Sequence variants of a minibinder against a ubiquinol-cytochrome C chaperone family protein

The target is the ubiquinol-cytochrome C chaperone family protein from Alphaproteobacteria bacterium.

Target sequence: MPGLKRKGNASEDAVLALYAATLTQIRNPAFYIGASVPDTFDGRFDLLLLHVFLILQRLMDHPDYNELSQSLFDTMFKDMDQTLREMGIGDMGVPKHMKRMMKAFNGRMHAYQEGLTQGDEVLKSALTRNLYGTVKELSPQALDKMVAYIHENVKDLKEQDLNELAAGQIKFSEKGLGNDGNDAE

Starting minibinder sequence: MSKEERLELYRKVFKEVLKLFKPFLREVKKLEESGDFSEEKVNELFRKTAREVERRYSSKVPPEILQFMVDIFDIFFLIFVEFLRWERRRRRR

Predicted structure:
Amino acid sequence: MPGLKRKGNASEDAVLALYAATLTQIRNPAFYIGASVPDTFDGRFDLLLLHVFLILQRLMDHPDYNELSQSLFDTMFKDMDQTLREMGIGDMGVPKHMKRMMKAFNGRMHAYQEGLTQGDEVLKSALTRNLYGTVKELSPQALDKMVAYIHENVKDLKEQDLNELAAGQIKFSEKGLGNDGNDAE
Amino acid sequence: MSKEERLELYRKVFKEVLKLFKPFLREVKKLEESGDFSEEKVNELFRKTAREVERRYSSKVPPEILQFMVDIFDIFFLIFVEFLRWERRRRRR
Repeated sequence: MPGLKRKGNASEDAVLALYAATLTQIRNPAFYIGASVPDTFDGRFDLLLLHVFLILQRLMDHPDYNELSQSLFDTMFKDMDQTLREMGIGDMGVPKHMKRMMKAFNGRMHAYQEGLTQGDEVLKSALTRNLYGTVKELSPQALDKMVAYIHENVKDLKEQDLNELAAGQIKFSEKGLGNDGNDAE
Repeated sequence: MSKEERLELYRKVFKEVLKLFKPFLREVKKLEESGDFSEEKVNELFRKTAREVERRYSSKVPPEILQFMVDIFDIFFLIFVEFLRWERRRRRR
């Protein structure tokens, strides 16, 4: 297991580096201006989870995938869950809430994966539901941009070293987000 | 700053944000107990708290790290809001 330790310090560092790179990527205004991602807390969170999908779909071939995917989930949800419990917030079945959030997280990851394997119409349906759920009138151009963006990043991530990615070294592409998004030449 | 130093600072900042989220949660609990609870008021309280955290740390960490800190704070808020939405829906059923 290259660069990972069972006690989790190396795994925690890798996960935080992946989140840092993701947070840097999703600050790009093009997502909100040209690709119509809602510039709201909900839209930003949905965009974050899309990038977690991009990471996980690349890491599926890594021998530590199960541990990495669990650590990505835990970093976001388990520490918050513990904090809420310590503060006496959410007295009603905190383990049940965590199970529901894990199911929703996994359901979202599955929906995007089905989109990649079954074609762009399925992917557009997943995006409409999971990224653009609060958008009343989503333009076909914005949706096409996001589909192109996803495909470019799947391609680019496949060319990056798998062990480096698992250690937290990732580069996202900005192709597909440009103001000339109807330029397929 | 070396790659290892940056990772260590990200780890420290992540743990610090968890601690800083507690005062926000305390204020939300007061809103709930007073009956003055709404998603809009929780959002306003969060934005006020987030700006205070940003102001407090703006001279203590590099700008890139400050932005990571603010972004993590926003993520924790979103997770908390999803929890609140689920709790309200469950109580009304």

All structures and all rankings of binding in this note are computed predictions of interface quality, with no experimental support.

1. Tried R47K + I75L, on binder helices 2 and 3; binding to the target holds steady, per model. In the starting design, R47 only grazes target F41, and K47 makes no lasting contact. I75 sits against target L23, L48 and M76, whereas L75 keeps only L23. Both mutations preserve the character of the side chain, charged for charged and aliphatic for aliphatic, which may be why the lost contacts cost so little. The starting design remains the running best.

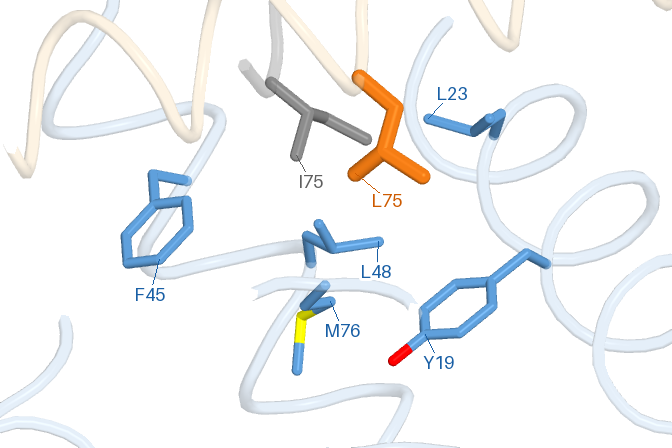
Close-up of I75L, with the old side chain in gray, the new one in orange and target residues Y19, L23, F45, L48 and M76 in blue. Only one of the repeated predictions is pictured each time, with dashes for its possible hydrogen bonds; some don't hold up in repeat predictions, and the text doesn't count them.

2. For the L18A + I75L + F80Y variant, with the first mutation on helix 1 and the others on helix 3, binding to the target probably deteriorates. L18 lies against target D79, and A18 reaches nothing steadily. L75 again retains only L23 of its three neighbors, while Y80 keeps the contact F80 has with target L84. Elsewhere, the hydrogen bond from K29 to the backbone of target M87 disappears. The small alanine probably leaves a gap near D79, but the three mutations are not separated here. The starting design stays in place.

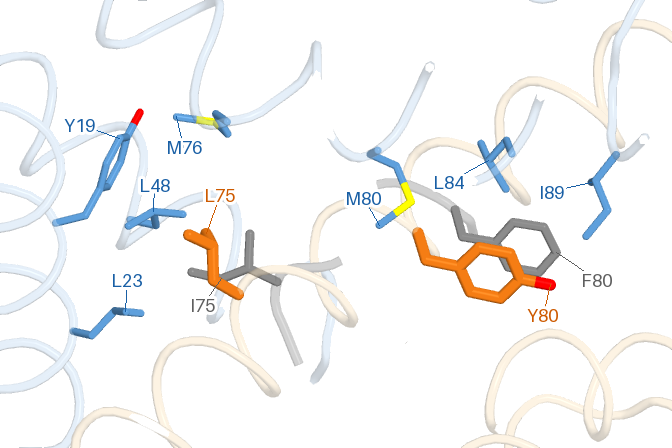
Close-up of I75L and F80Y with target residues Y19, L23, L48, M76, M80, L84 and I89.

3. Mutant F77I, on helix 3; the target binding is, by prediction, greatly diminished. In the running best, F77 packs against target F41, one aromatic ring against another. With I77 the model finds no placement it can trust, so no replacement contacts can be read. As this is a single mutation, the predicted loss belongs to it. Isoleucine is still hydrophobic, which suggests that the aromatic ring itself matters beside F41. The running best is unchanged.

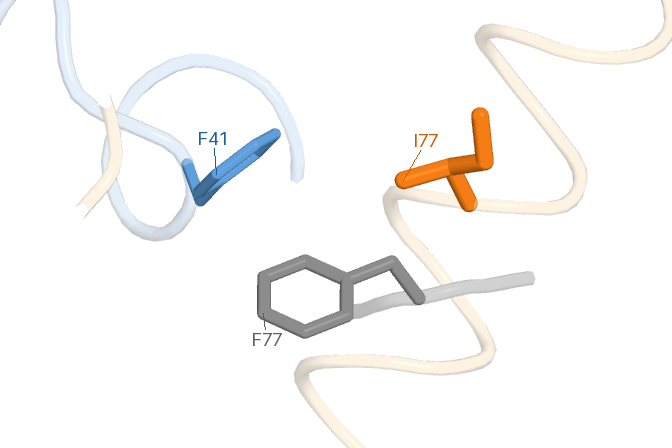
Close-up of F77I with target residue F41.

4. The effect of F14A + L18I on binding, judged against the running best, is predicted to be a large reduction. Both positions are on helix 1. F14 covers target L16 and T75, and L18 rests on target D79; the variant has no reliably modelled pose in which to look for their successors. Alanine removes most of the hydrophobic bulk of F14, a likely contributor, although L18I changes at the same time and the pair cannot be divided. Neither mutation is carried forward.

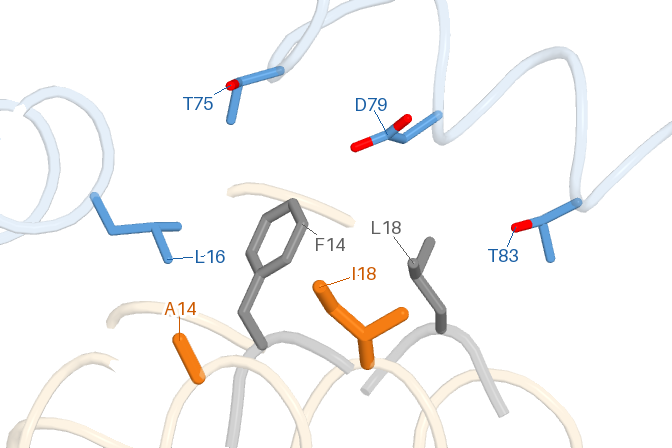
Close-up of F14A and L18I with target residues L16, T75, D79 and T83.

5. Benchmarked against the running best, the K29V variant is predicted to rank far lower for binding. K29, on helix 1, uses its side chain to hydrogen-bond to the backbone of target M87. Valine cannot form such a bond from its side chain, and it also removes a positive charge; either could plausibly contribute. The modelled complex is too uncertain to show what V29 does instead. The starting design is still the running best.

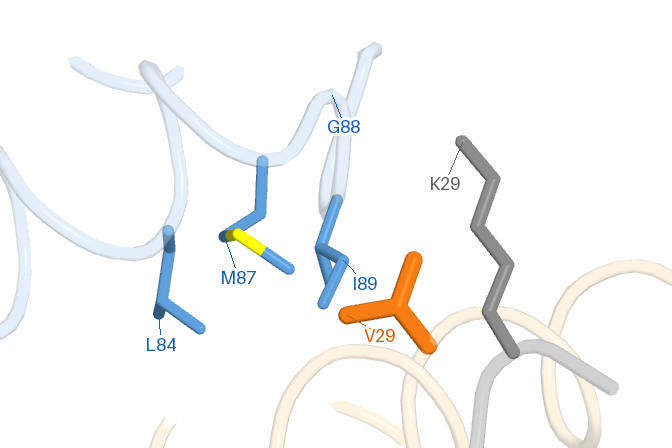
Close-up of K29V, with the variant laid onto the earlier design's pose and target residues L84, M87, G88 and I89 drawn.

6. Next to the running best, the L25M + Q67E variant is predicted to bind the target equally well. On helix 1, L25 touches target L84, M87 and I89; M25 keeps the last two and exchanges L84 for T83. On helix 3, both Q67 and E67 pack against target R27. Methionine is a hydrophobic side chain of similar size to leucine, which probably explains the tolerance. The K29 hydrogen bond to M87 is absent here too, without a predicted penalty, so its loss alone may not account for the result with K29V. Neither mutation is adopted.

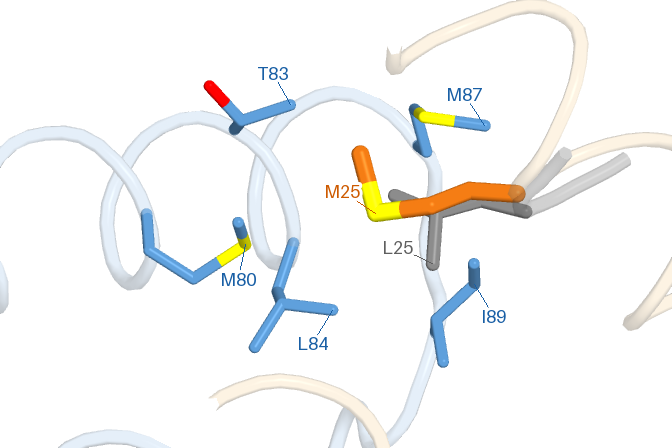
Close-up of L25M with target residues M80, T83, L84, M87 and I89.

7. Tried V81M, on helix 3; binding to the target rises, per model. Neither V81 nor M81 has a steady contact with the target, and no other contact is recorded as changing. The interface therefore offers no explanation for the gain. An effect within the binder is possible, but nothing here demonstrates it. V81M is carried forward, and the design that contains it becomes the running best.

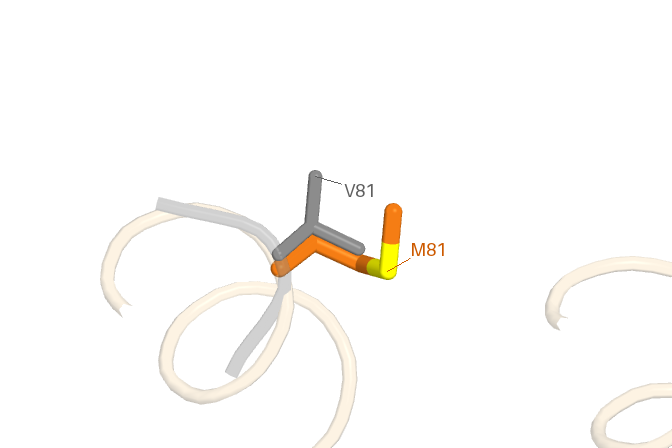
Close-up of V81M, where no target residue is close enough to be drawn.

8. For the K22Y + W86D variant, binding to the target probably deteriorates. On helix 1, K22 packs on target T83 and forms a salt bridge with target E86; Y22 keeps T83 but has only a hydrogen bond to E86. On helix 3, W86 lies against target H97 and R100. D86 gains a salt bridge with R100 and a hydrogen bond to H97, and also touches M101. These polar contacts evidently do not offset the changes as a whole, perhaps because a broad aromatic surface is lost. The two mutations are not tested apart, and the running best keeps K22 and W86.

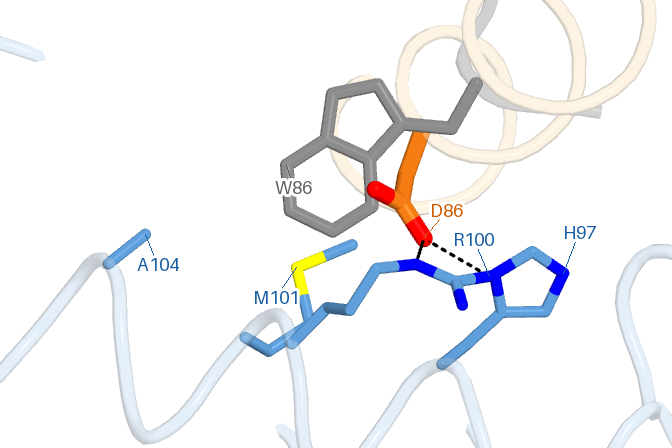
Close-up of W86D with target residues H97, R100, M101 and A104.

9. Mutant D71A + L78E + W86G, all on helix 3; the target binding is, by prediction, greatly diminished. D71 packs on target L23 and pairs with target R27; A71 keeps only the L23 contact. E78 still touches F41 and F45, as L78 does, and adds a salt bridge with target R44. W86 covers H97 and R100, but G86 merely brushes H97. The loss of a charge pair and of a large side chain probably outweighs the new salt bridge, though the share of each mutation is unknown. The running best is retained.

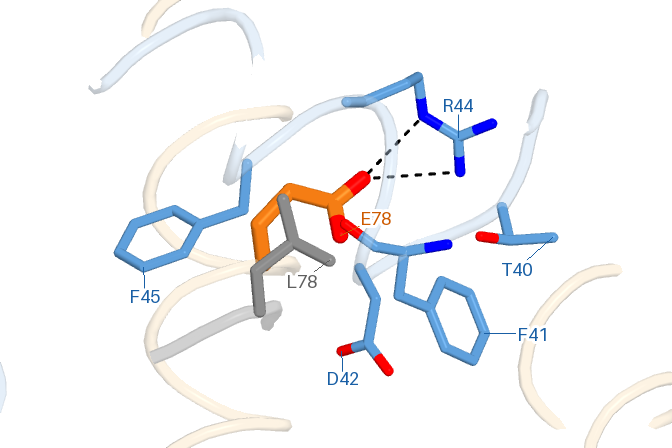
Close-up of L78E with target residues T40, F41, D42, R44 and F45.

10. The effect of K15Q on binding, judged against the running best, is predicted to be neutral. K15, on helix 1, only skims target E12, and Q15 has no steady contact. A salt bridge between R85 and target D42 also drops out of the model. Since K15 contributes so little contact to begin with, losing its charge probably matters little. K15 stays in the running best.

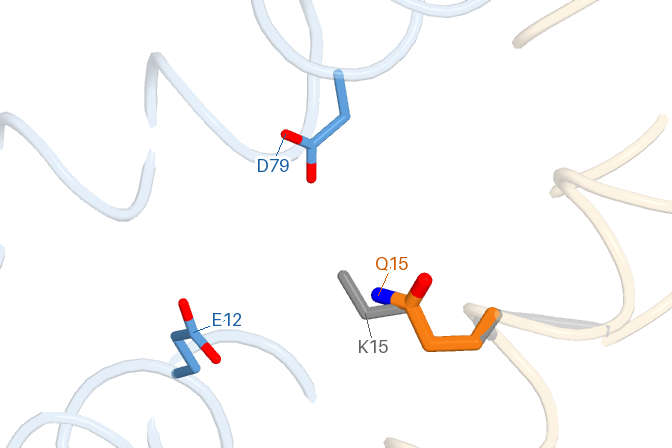
Close-up of K15Q with target residues E12 and D79.

11. Benchmarked against the running best, the E82R + F83Y variant is predicted to rank higher for binding. Both positions are on helix 3. E82 sits near target D42, negative beside negative; R82 instead forms salt bridges with D42 and D46 and packs on F45, although it also comes close to the like-charged R108. Y83 keeps L84, V94 and H97 from the contacts of F83, gives up G90 and a backbone hydrogen bond to H97, and gains M101 and a hydrogen bond to D81. Replacing repulsion with attraction at position 82 is a likely contributor, but F83Y arrives with it. Both mutations join V81M in the new running best.

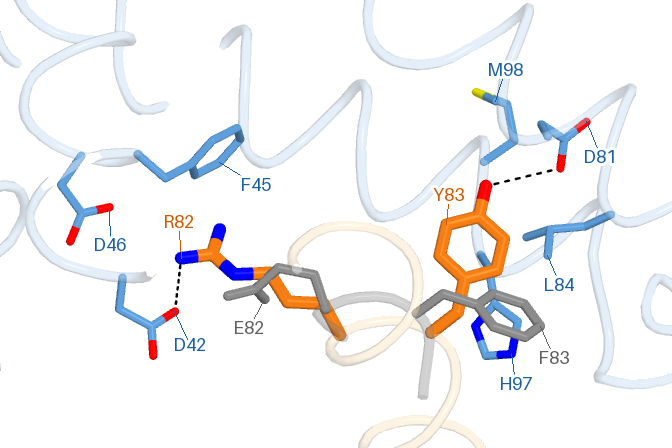
Close-up of F83Y and E82R with target residues D42, F45, D46, D81, L84, H97 and M98.

12. Next to the running best, the L78I + R85K + E87V variant is predicted to bind the target better. All three mutations are on helix 3. I78 keeps target F41 and F45 but not D42. R85 has only a marginal contact with D42, and K85 has none. E87 packs on target M92 and hydrogen-bonds to H97, while V87 touches nothing steadily. More contacts are lost than gained, so they do not explain the improvement, nor can it be assigned to one mutation. All three are carried forward into the new running best.

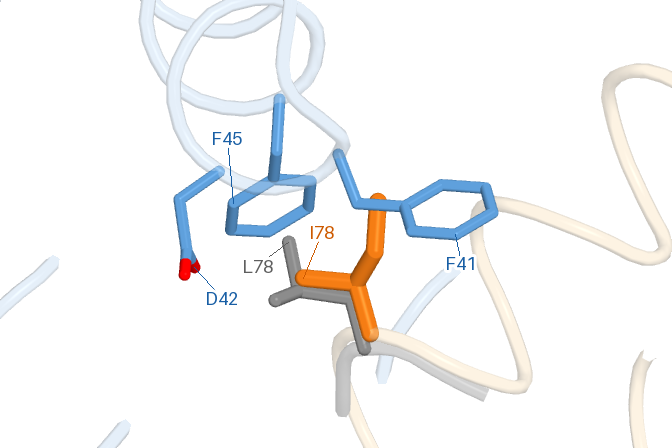
Close-up of L78I with target residues F41, D42 and F45.

13. Tried R90E, on helix 3; binding to the target holds steady, per model. R90 lies near target K96, positive beside positive. E90 reverses the charge but barely reaches K96, and no salt bridge appears. The contact is probably too slight for the more favorable charge to count. R90 remains in the running best.

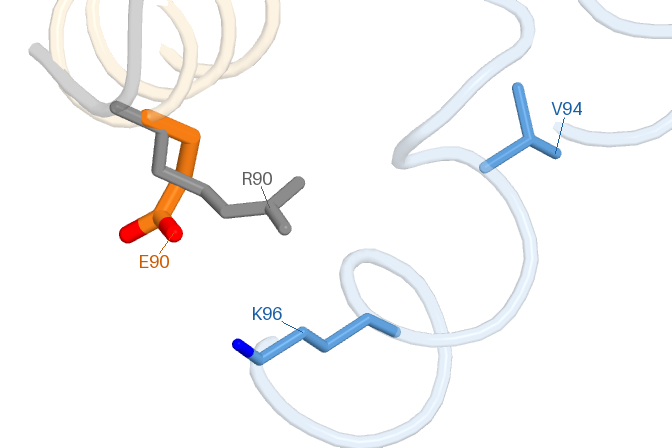
Close-up of R90E with target residues V94 and K96.

14. For the F21I + R90W variant, binding to the target probably deteriorates by a wide margin. On helix 1, F21 packs on target M80, and I21 loses that contact. On helix 3, W90 makes no steady contact in place of R90's proximity to K96. The loss of the aromatic side chain at position 21 is a plausible cause, but R90W is not excluded. The running best is unaltered.

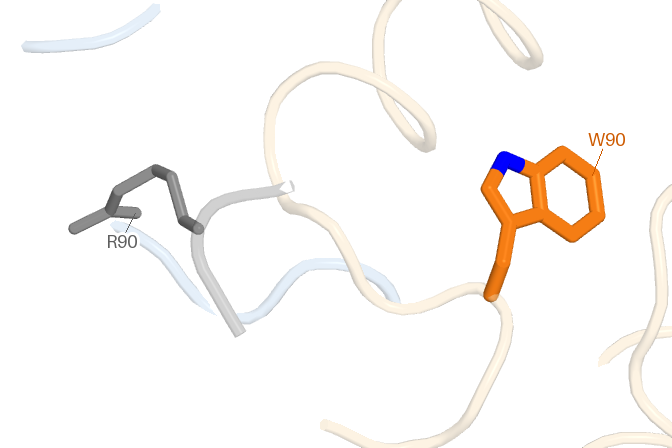
Close-up of R90W, with the old binder laid onto the new pose and no target residue close enough to be drawn.

15. Mutant F68M, on helix 3; the target binding is, by prediction, greatly diminished. F68 packs on target A20 and L23, whereas M68 retains only A20. The contact between L18 and target D79 is lost as well. With one mutation made, the predicted drop is attributable to it, and it suggests that methionine, though hydrophobic, is a poor substitute for the aromatic ring here. F68 is kept.

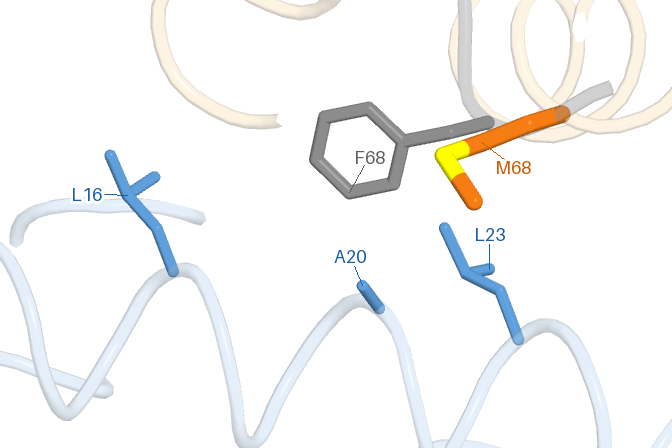
Close-up of F68M with target residues L16, A20 and L23.

The best design overall is the one reached with candidate 12. It carries V81M, E82R, F83Y, L78I, R85K and E87V, and is predicted to bind far better than the starting design.

Best minibinder sequence: MSKEERLELYRKVFKEVLKLFKPFLREVKKLEESGDFSEEKVNELFRKTAREVERRYSSKVPPEILQFMVDIFDIFFIIFMRYLKWVRRRRRR

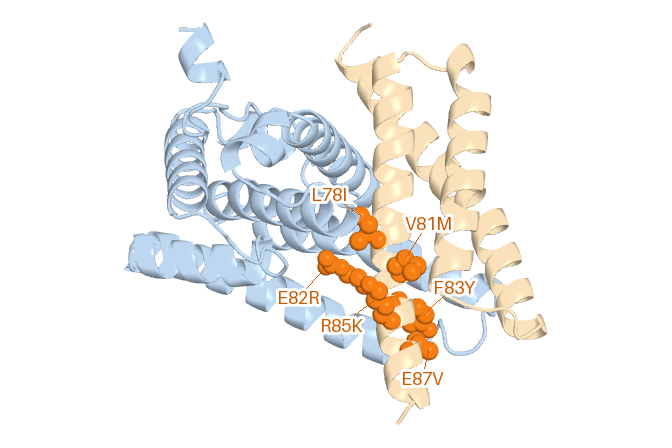
The whole final complex, with the target in pale blue, the binder in pale orange and the side chains that differ from the start as orange spheres.

What the target wants from a binder, as far as these predictions go, is a largely hydrophobic face on helices 1 and 3 with charges placed to match. The clearest requirements are aromatic side chains at F77, against target F41, and at F68, against A20 and L23: single changes to isoleucine and methionine, respectively, are each predicted to be very costly. F14 and F21 probably belong to the same group, but they are tested only alongside other mutations. K29 also appears worth keeping, although its hydrogen bond to M87 is not consistently present.

Elsewhere the hydrophobic surface is more forgiving. Leucine or methionine serves at position 25, and position 75 accepts leucine in one pairing without a predicted loss. Position 78 seems to suit an aliphatic side chain: isoleucine is part of an improved combination, glutamate of a much poorer one. W86 is best left as a large aromatic, since aspartate and glycine both occur only in weaker combinations.

For charge, the predictions favor a positive side chain at position 82, facing D42 and D46, and a negative one at D71, facing R27, though neither is tested alone. Charge changes at the margins, such as K15Q and R90E, bring no predicted benefit. The things to avoid are trimming the aromatic core and trading broad hydrophobic contact for isolated polar bonds. V81M is a reminder that a predicted gain can come from a position that does not touch the target at all.